Student: The target is galactose-6-phosphate isomerase subunit LacA from Spiroplasma: MEKLLIYTKKDIDLKYLDFIKQGVVNNKFAFIYQNEVDFFSDMESLAKKIQNKEIDRIIVLDEFGSLPFMILSKFKKIVVAQISDYHSAKMTIKHNNSNVLSLGYKILAKENLLNIINSYLNSKFEAGRHMVRINMLENLLEEE

The starting minibinder is: MSEEEKRNFYRAAFDAEMLKEFYDSGKISEEEAEELIRRLVYFYFGGSPDYPKYLEYFLKQLKS

Modelled complex:
């Protein structure tokens, strides 16, 4: 059974977080929930837990998802799936074989964020597909 | 400024303020803070003709 840690920034709306916690259901994972204490120290600690194989995967719930991506992608053995890459004309989220998923709760409706999480946890999303197209995600974010 | 640029500026400013708090409190070094600011500005503005102005602005704000 894989261990998956869901890390949450402290300014998240509690009803939003409760909706996510209640909707995340997968019998292949042991879920661990951790709230922010000291964001930068927490990111280093989480990276070490993946490197030491204490935890198999991490989902970071951040305001925009960008800052955890930039910090965690510096560490060896860590592959972060991101929600945006503004340097290209289209941003692509690749989460196949990623051990970290960084998501923005200020840019995703709770239902869409939950769907992304559950797709990430299910092997069916990986059946020949390695990407969530950012154009679709960006359109959903702009409608909020 | 386009609506996309306004959103990018808001998001960049939000993250940059968090990085400044970490720098000011000594949780990250000046070198780490500057590297992360450069990554942040490139991430949001790397395709902008005004990229050099955004980079100068955010680096200056880090040490203000």
């Amino acid at each position: 059974m894989e261990k998956l840690l869901i890390y949450t920034k402290k300014d998240i709306d509690l009803k939003y977080l409760d909706f996510i916690k209640q909707g995340v259901v997968n019998n292949k994972f042991a879920f661990i929930y951790q709230n922010e204490v000291d964001f930068f120290s927490d990111m280093e600690s989480l990276a070490k837990k993946i490197q030491n194989k204490e935890i198999d995967r991490i989902i970071v719930l951040d305001e925009f998802g960008s800052l955890p991506f930039m910090i965690l992608s510096k560490f060896k053995k860590i592959v972060v799936a991101q929600i945006s890459d503004y340097h290209s004309a289209k941003m692509t989220i690749k989460h196949n074989n990623s051990n970290v998923l960084s998501l923005g709760y200020k840019i995703l409706a709770k239902e869409n964020l939950l769907n992304i999480i559950n797709s990430y946890l299910n092997s069916k999303f990986e059946a020949g597909r390695h990407m969530v197209r950012i154009n679709m995600l960006e359109n959903l974010l702009e409608e909020e | 400024m386009s609506e996309e640029e306004k959103r990018n500026f808001y998001r960049a400013a939000f993250d940059a303020e968090m990085l400044k708090e970490f720098y000011d409190s000594g949780k990250i070094s000046e070198e780490e803070a500057e590297e992360l600011i450069r990554r942040l500005v490139y991430f949001y503005f790397g395709g902008s003709p005004d990229y050099p102005k955004y980079l100068e602005y955010f680096l200056k704000q880090l040490k203000s």

All structures and outcomes discussed here come from computer modelling, so they are plausible predictions that no measurement has confirmed.

What happens when binder Arg11 goes to Ile and Tyr42 to Glu?

Tutor: Arg11 rests against the target's Phe64 and Ile107, while Tyr42 has no stable target contact. Predicted binding is essentially unchanged, so the starting design remains the template, the design on which further mutations are made. Ile11 keeps only the Phe64 contact. Elsewhere, binder Arg7 meets target His87 and binder Phe43 leaves target Ser66, so gains and losses may cancel.

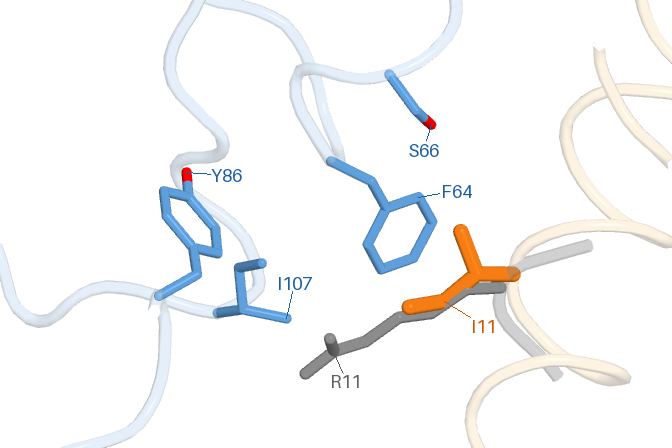
Arg11 to Ile near target Phe64 and Ile107, with the old side chain gray, the new one orange and target residues blue. In every panel, a dashed line is a polar contact in that particular model; the text goes by what most predictions agree on, which may be fewer bonds.

Student: What about Phe14 to His with Phe43 to His?

Tutor: Phe14 lies against target Glu63 and Phe64, and Phe43 against target Ser66 and Tyr86. The calculation has no clear preference, and the template stays. His14 keeps the same partners, suggesting that another flat ring can serve there. His43 only grazes target Ser66 and Gln82.

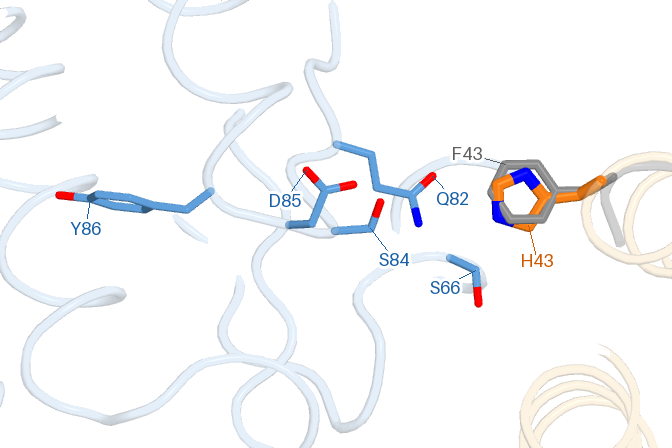
Phe43 to His, with target Ser66, Gln82 and Tyr86.

Student: And Lys27 to Tyr with Tyr42 to Gln?

Tutor: Lys27, in the loop between the binder's first and second helices, forms a salt bridge with target Asp38; Tyr42 has no regular partner. This variant is predicted to weaken binding and is dropped. It has no reliable placement on the target. Tyrosine lacks the positive charge that pairs with aspartate, a plausible cause, though Gln42 may contribute.

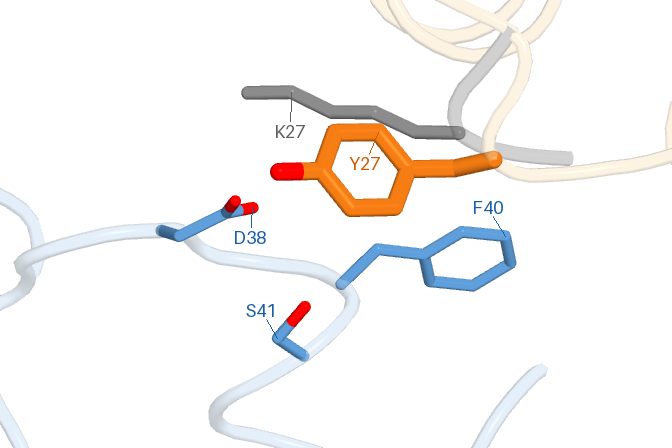
Lys27 to Tyr, overlaid on the template's pose near target Asp38 and Phe40.

Student: How does Glu4 to Gln with Phe43 to Gln fare?

Tutor: Glu4, early in the first helix, makes no lasting target contact. Phe43, in the second, touches target Ser66 and Tyr86. The pair is favored by the calculation, and both mutations enter the template. Gln43 hydrogen-bonds to target Ser66 and Gln82, although binder Asp15 loses its hydrogen bond to Ser66. An amide probably suits this polar patch better than a phenyl ring does. Gln4 still has no partner, but its effect is not tested separately.

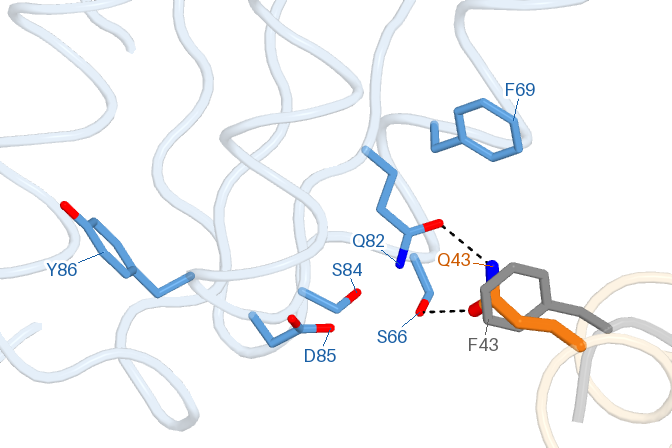
Phe43 to Gln, with target Ser66, Gln82 and Tyr86.

Student: What comes of Met18 to Ile and Phe22 to Val?

Tutor: Both sit in the first helix, Met18 against target Phe39 and Leu67, Phe22 against target Phe39 and Phe40. The combination is predicted to strengthen binding and becomes the template. Ile18 keeps Leu67 and Val22 keeps Phe40, but both lose Phe39, and binder Glu35 loses a salt bridge to target Lys74. These contacts do not explain the gain; perhaps compact side chains fit this hydrophobic surface more easily.

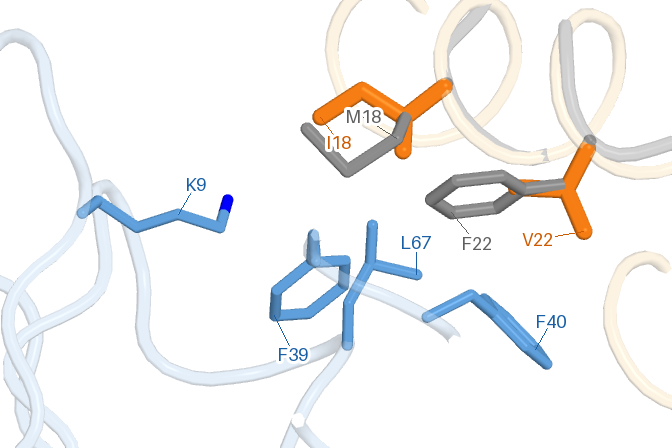
Met18 to Ile and Phe22 to Val near target Phe39, Phe40 and Leu67, with the old binder overlaid on the new pose.

Student: What about Asp15 to His with Tyr44 to Leu?

Tutor: Asp15 touches target Leu67 and sits near target Asp62, another negative charge. Tyr44 leans on target Ser66 and hydrogen-bonds to it. The calculation strongly disfavors this variant, so the template stands. The binder now sits differently: His15 meets target Phe40, Glu44 and Ile71, hydrogen-bonding to Glu44, while Leu44 finds no consistent partner. Either original residue may help set the binder's orientation.

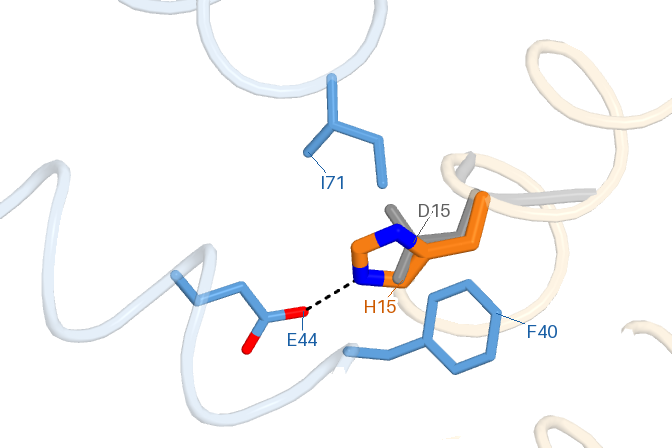
Asp15 to His near target Phe40, Glu44 and Ile71, with the old binder overlaid on the new pose.

Student: And Tyr10 to Ile with Leu40 to Trp?

Tutor: Tyr10 contacts target Phe64, and Leu40 contacts target Met70. Predicted binding weakens sharply, and neither mutation is kept. No dependable complex emerges. Tryptophan may be too bulky beside Met70, or isoleucine may poorly replace an aromatic ring against Phe64.

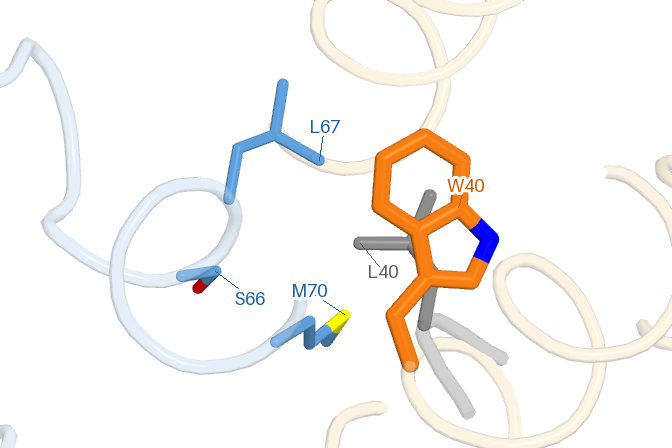
Leu40 to Trp, overlaid on the template's pose near target Ser66, Leu67 and Met70.

Student: What do Asp15 to Phe and Lys27 to His do?

Tutor: Asp15 lies by target Leu67 and Asp62, and Lys27 pairs with target Asp38. The variant is heavily disfavored by the calculation and is set aside. Its position on the target is uncertain. A large ring may crowd position 15, and histidine, mostly neutral, is a poor substitute in a salt bridge.

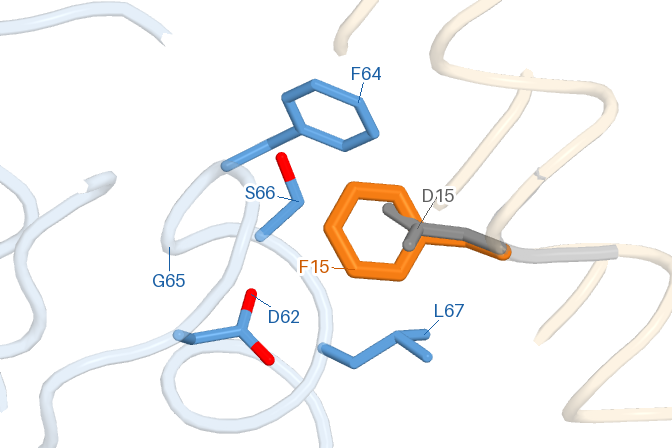
Asp15 to Phe, overlaid on the template's pose near target Asp62, Phe64 and Leu67.

Student: How about Phe14 to Gln with Leu19 to Phe?

Tutor: Phe14 touches target Glu63 and Phe64, while Leu19 touches target Leu67. Together the mutations are predicted to weaken binding greatly, and the template is unchanged. The model cannot place this binder with confidence. Since histidine is tolerated at position 14, losing the ring may matter, as may extra bulk at 19.

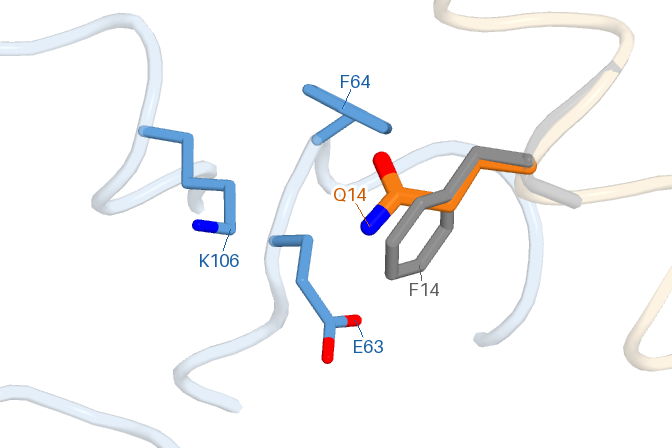
Phe14 to Gln, overlaid on the template's pose near target Glu63, Phe64 and Lys106.

Student: And Asp15 to Leu with Arg39 to Ala?

Tutor: Asp15 contacts target Leu67. Arg39, in the second helix, lies along target Met70, hydrogen-bonding to its backbone and to target Ser73. The calculation strongly disfavors the pair, which is discarded. There is no trustworthy arrangement to inspect, but alanine cannot supply those hydrogen bonds, and leucine may fit poorly where aspartate sits.

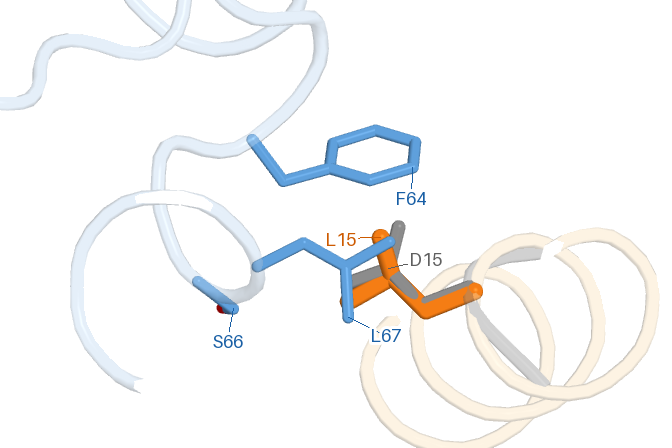
Asp15 to Leu, overlaid on the template's pose near target Phe64, Ser66 and Leu67.

Student: What follows from Asp15 to Pro and Leu40 to Tyr?

Tutor: The original residues touch target Leu67 and Met70, respectively. Much weaker binding is predicted, so the template stays. The binder finds no convincing placement. Proline, lacking a backbone amide hydrogen, may disrupt the first helix, and tyrosine, like tryptophan, may overfill position 40.

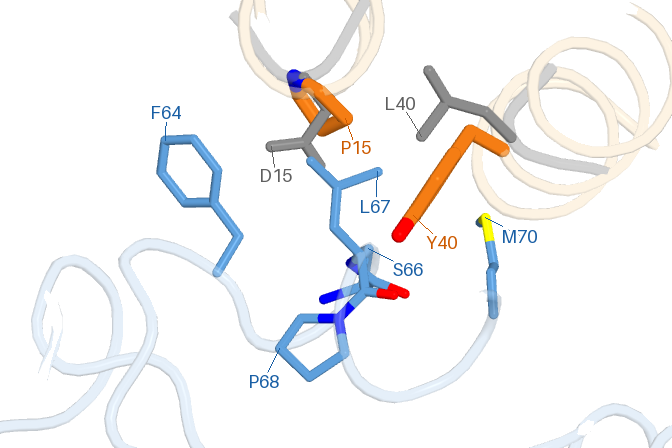
Asp15 to Pro and Leu40 to Tyr, overlaid on the template's pose near target Leu67 and Met70.

Student: What about Asp15 to Arg with Tyr42 to Val?

Tutor: Asp15 sits against target Leu67, near the like-charged Asp62; Tyr42 has no stable target partner. This variant is strongly disfavored by the calculation and is dropped. Its bound geometry is unresolved. Arginine might be expected to attract Asp62, but may be too long for the space. Valine, which tends to suit helices poorly, could also contribute.

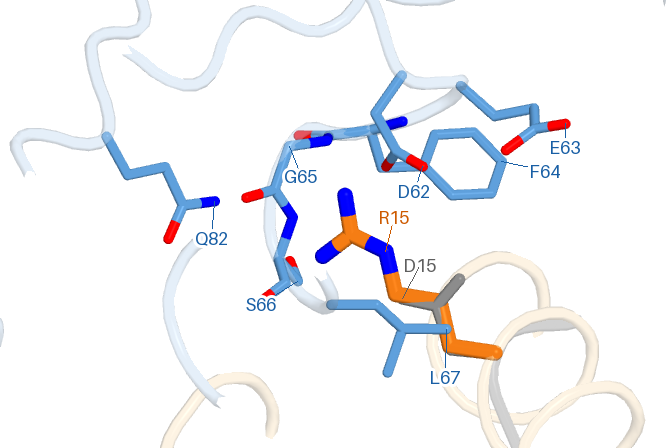
Asp15 to Arg, overlaid on the template's pose near target Asp62, Glu63 and Leu67.

Student: How do Ile18 to Leu and Ile28 to Gln compare?

Tutor: Ile18 touches target Leu67, and Ile28, in the loop, touches target Phe40. The change is predicted to weaken binding and is not kept. Leu18 reaches target Phe39 as well as Leu67, but Gln28 only brushes Phe40. Losing the loop's hydrophobic contact probably outweighs any gain at 18.

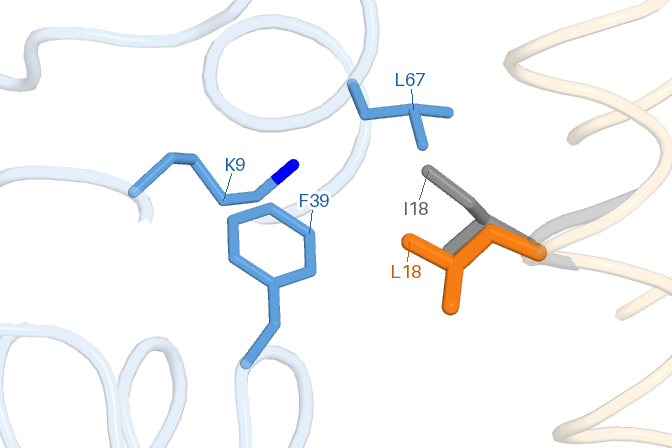
Ile18 to Leu, with target Lys9, Phe39 and Leu67.

Student: And Arg11 to Leu with Tyr42 to Val?

Tutor: Arg11 lies against target Phe64 and Ile107, whereas Tyr42 makes no lasting target contact. Predicted binding falls steeply, leaving the template in place. Leu11 retains only Phe64, and binder Tyr10 loses its contact with that ring. Since Ile11 also gives up Ile107 in a neutral variant, the Tyr10 loss or an effect of Val42 on the helix seems a likelier cause.

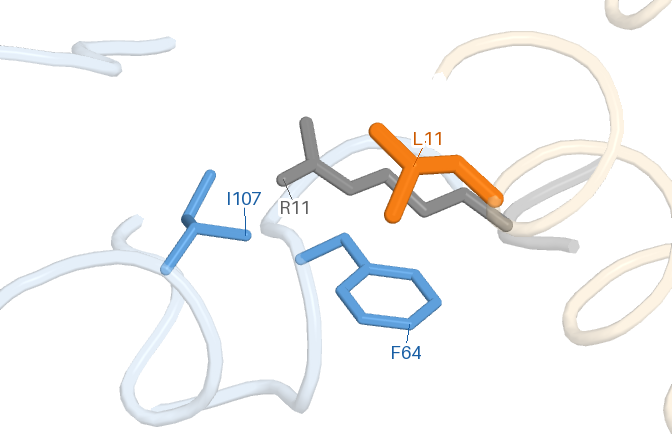
Arg11 to Leu, with target Phe64 and Ile107.

Student: What happens with Val22 to Leu and Arg39 to Asn?

Tutor: Val22 touches target Phe40; Arg39 hydrogen-bonds to target Ser73 and the Met70 backbone. The calculation rates the variant about level with the template, which stays. Leu22 keeps Phe40, and Asn39 touches Met70 without the hydrogen bonds. Binder Leu36 loses contact with Phe40, while binder Glu35 regains its salt bridge to target Lys74, possibly compensating. Arginine's hydrogen bonds therefore seem replaceable.

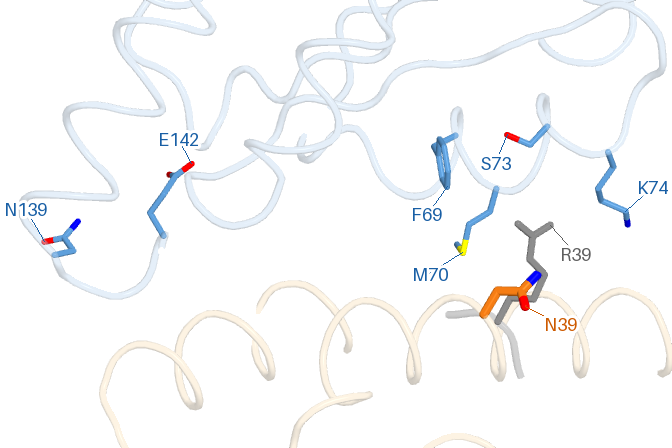
Arg39 to Asn, with target Met70, Ser73 and Lys74.

Student: And Phe14 to Tyr with Val22 to Gly?

Tutor: Phe14 rests on target Glu63 and Phe64, and Val22 on target Phe40. This pair is predicted to strengthen binding greatly and becomes the template. Tyr14 keeps the ring's contacts, hydrogen-bonds to Glu63 and reaches target Lys106. Gly22 hardly meets Phe40, but binder Ile18 and Lys27 now settle against it, and Lys27 also presses against target Asp38. Binder Leu36 loses its packing with Phe40, as does binder Tyr44 with target Ser66. The added hydroxyl probably suits the carboxylate, and glycine may let its neighbors approach, though neither mutation is tested alone.

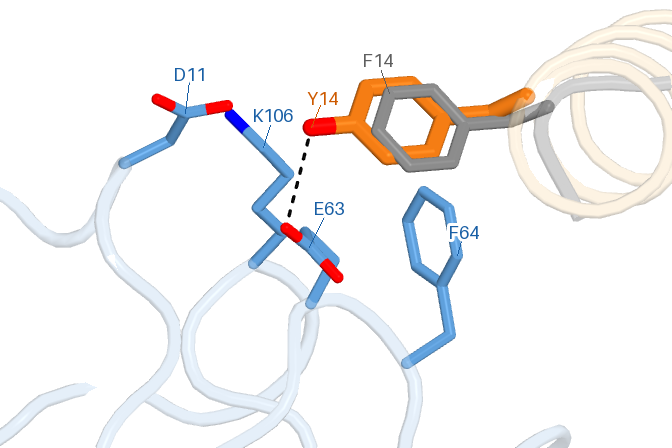
Phe14 to Tyr, with target Glu63, Phe64 and Lys106.

Student: Which design is best overall?

Tutor: That last variant, which the calculation favors far above the start, with a confidently modelled interface. It carries Glu4 to Gln, Phe14 to Tyr, Met18 to Ile, Phe22 to Gly and Phe43 to Gln.

Its sequence is: MSEQEKRNFYRAAYDAEILKEGYDSGKISEEEAEELIRRLVYQYFGGSPDYPKYLEYFLKQLKS

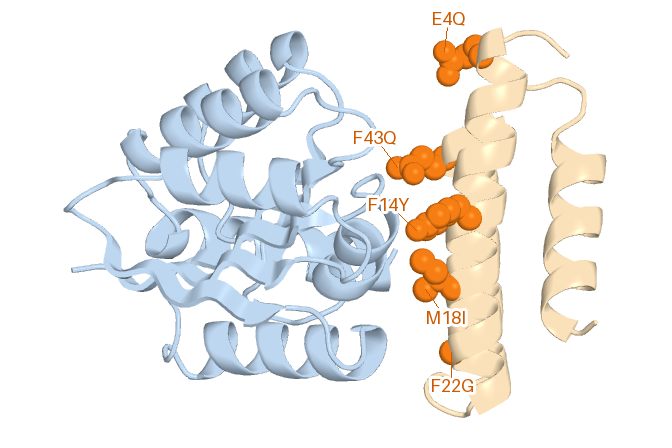
The whole final complex, with the target pale blue, the binder pale orange and side chains that differ from the start as orange spheres.

Student: What does this target want from a binder?

Tutor: The predictions favor hydrophobic contacts of moderate size: binder Ile18, Leu19 and Ile28 over the target's Phe39, Phe40 and Leu67 patch, and binder Leu36 and Leu40 on target Met70. Binder Tyr10, Arg11 and Tyr14 gather around target Phe64, with position 14 apparently best filled by a ring that also hydrogen-bonds to target Glu63. Both favored changes at binder position 22 shrink it, although leucine is tolerated.

Around these, the predictions favor matched polar partners: binder Lys27 for target Asp38, binder Gln43 for target Ser66 and Gln82, and binder Tyr44 for Ser66. Binder Glu35 and Arg39 engage target Lys74 and Ser73, respectively, but seem more negotiable.

They argue against large aromatics at binder positions 19 and 40, glutamine at 14 or 28, valine at 42, and losing the charge at 27. Every variant replacing Asp15 is strongly disfavored, despite its nearness to the target's acidic Asp62 and Glu63. Because all mutations come in pairs, each of these single-position preferences remains an inference.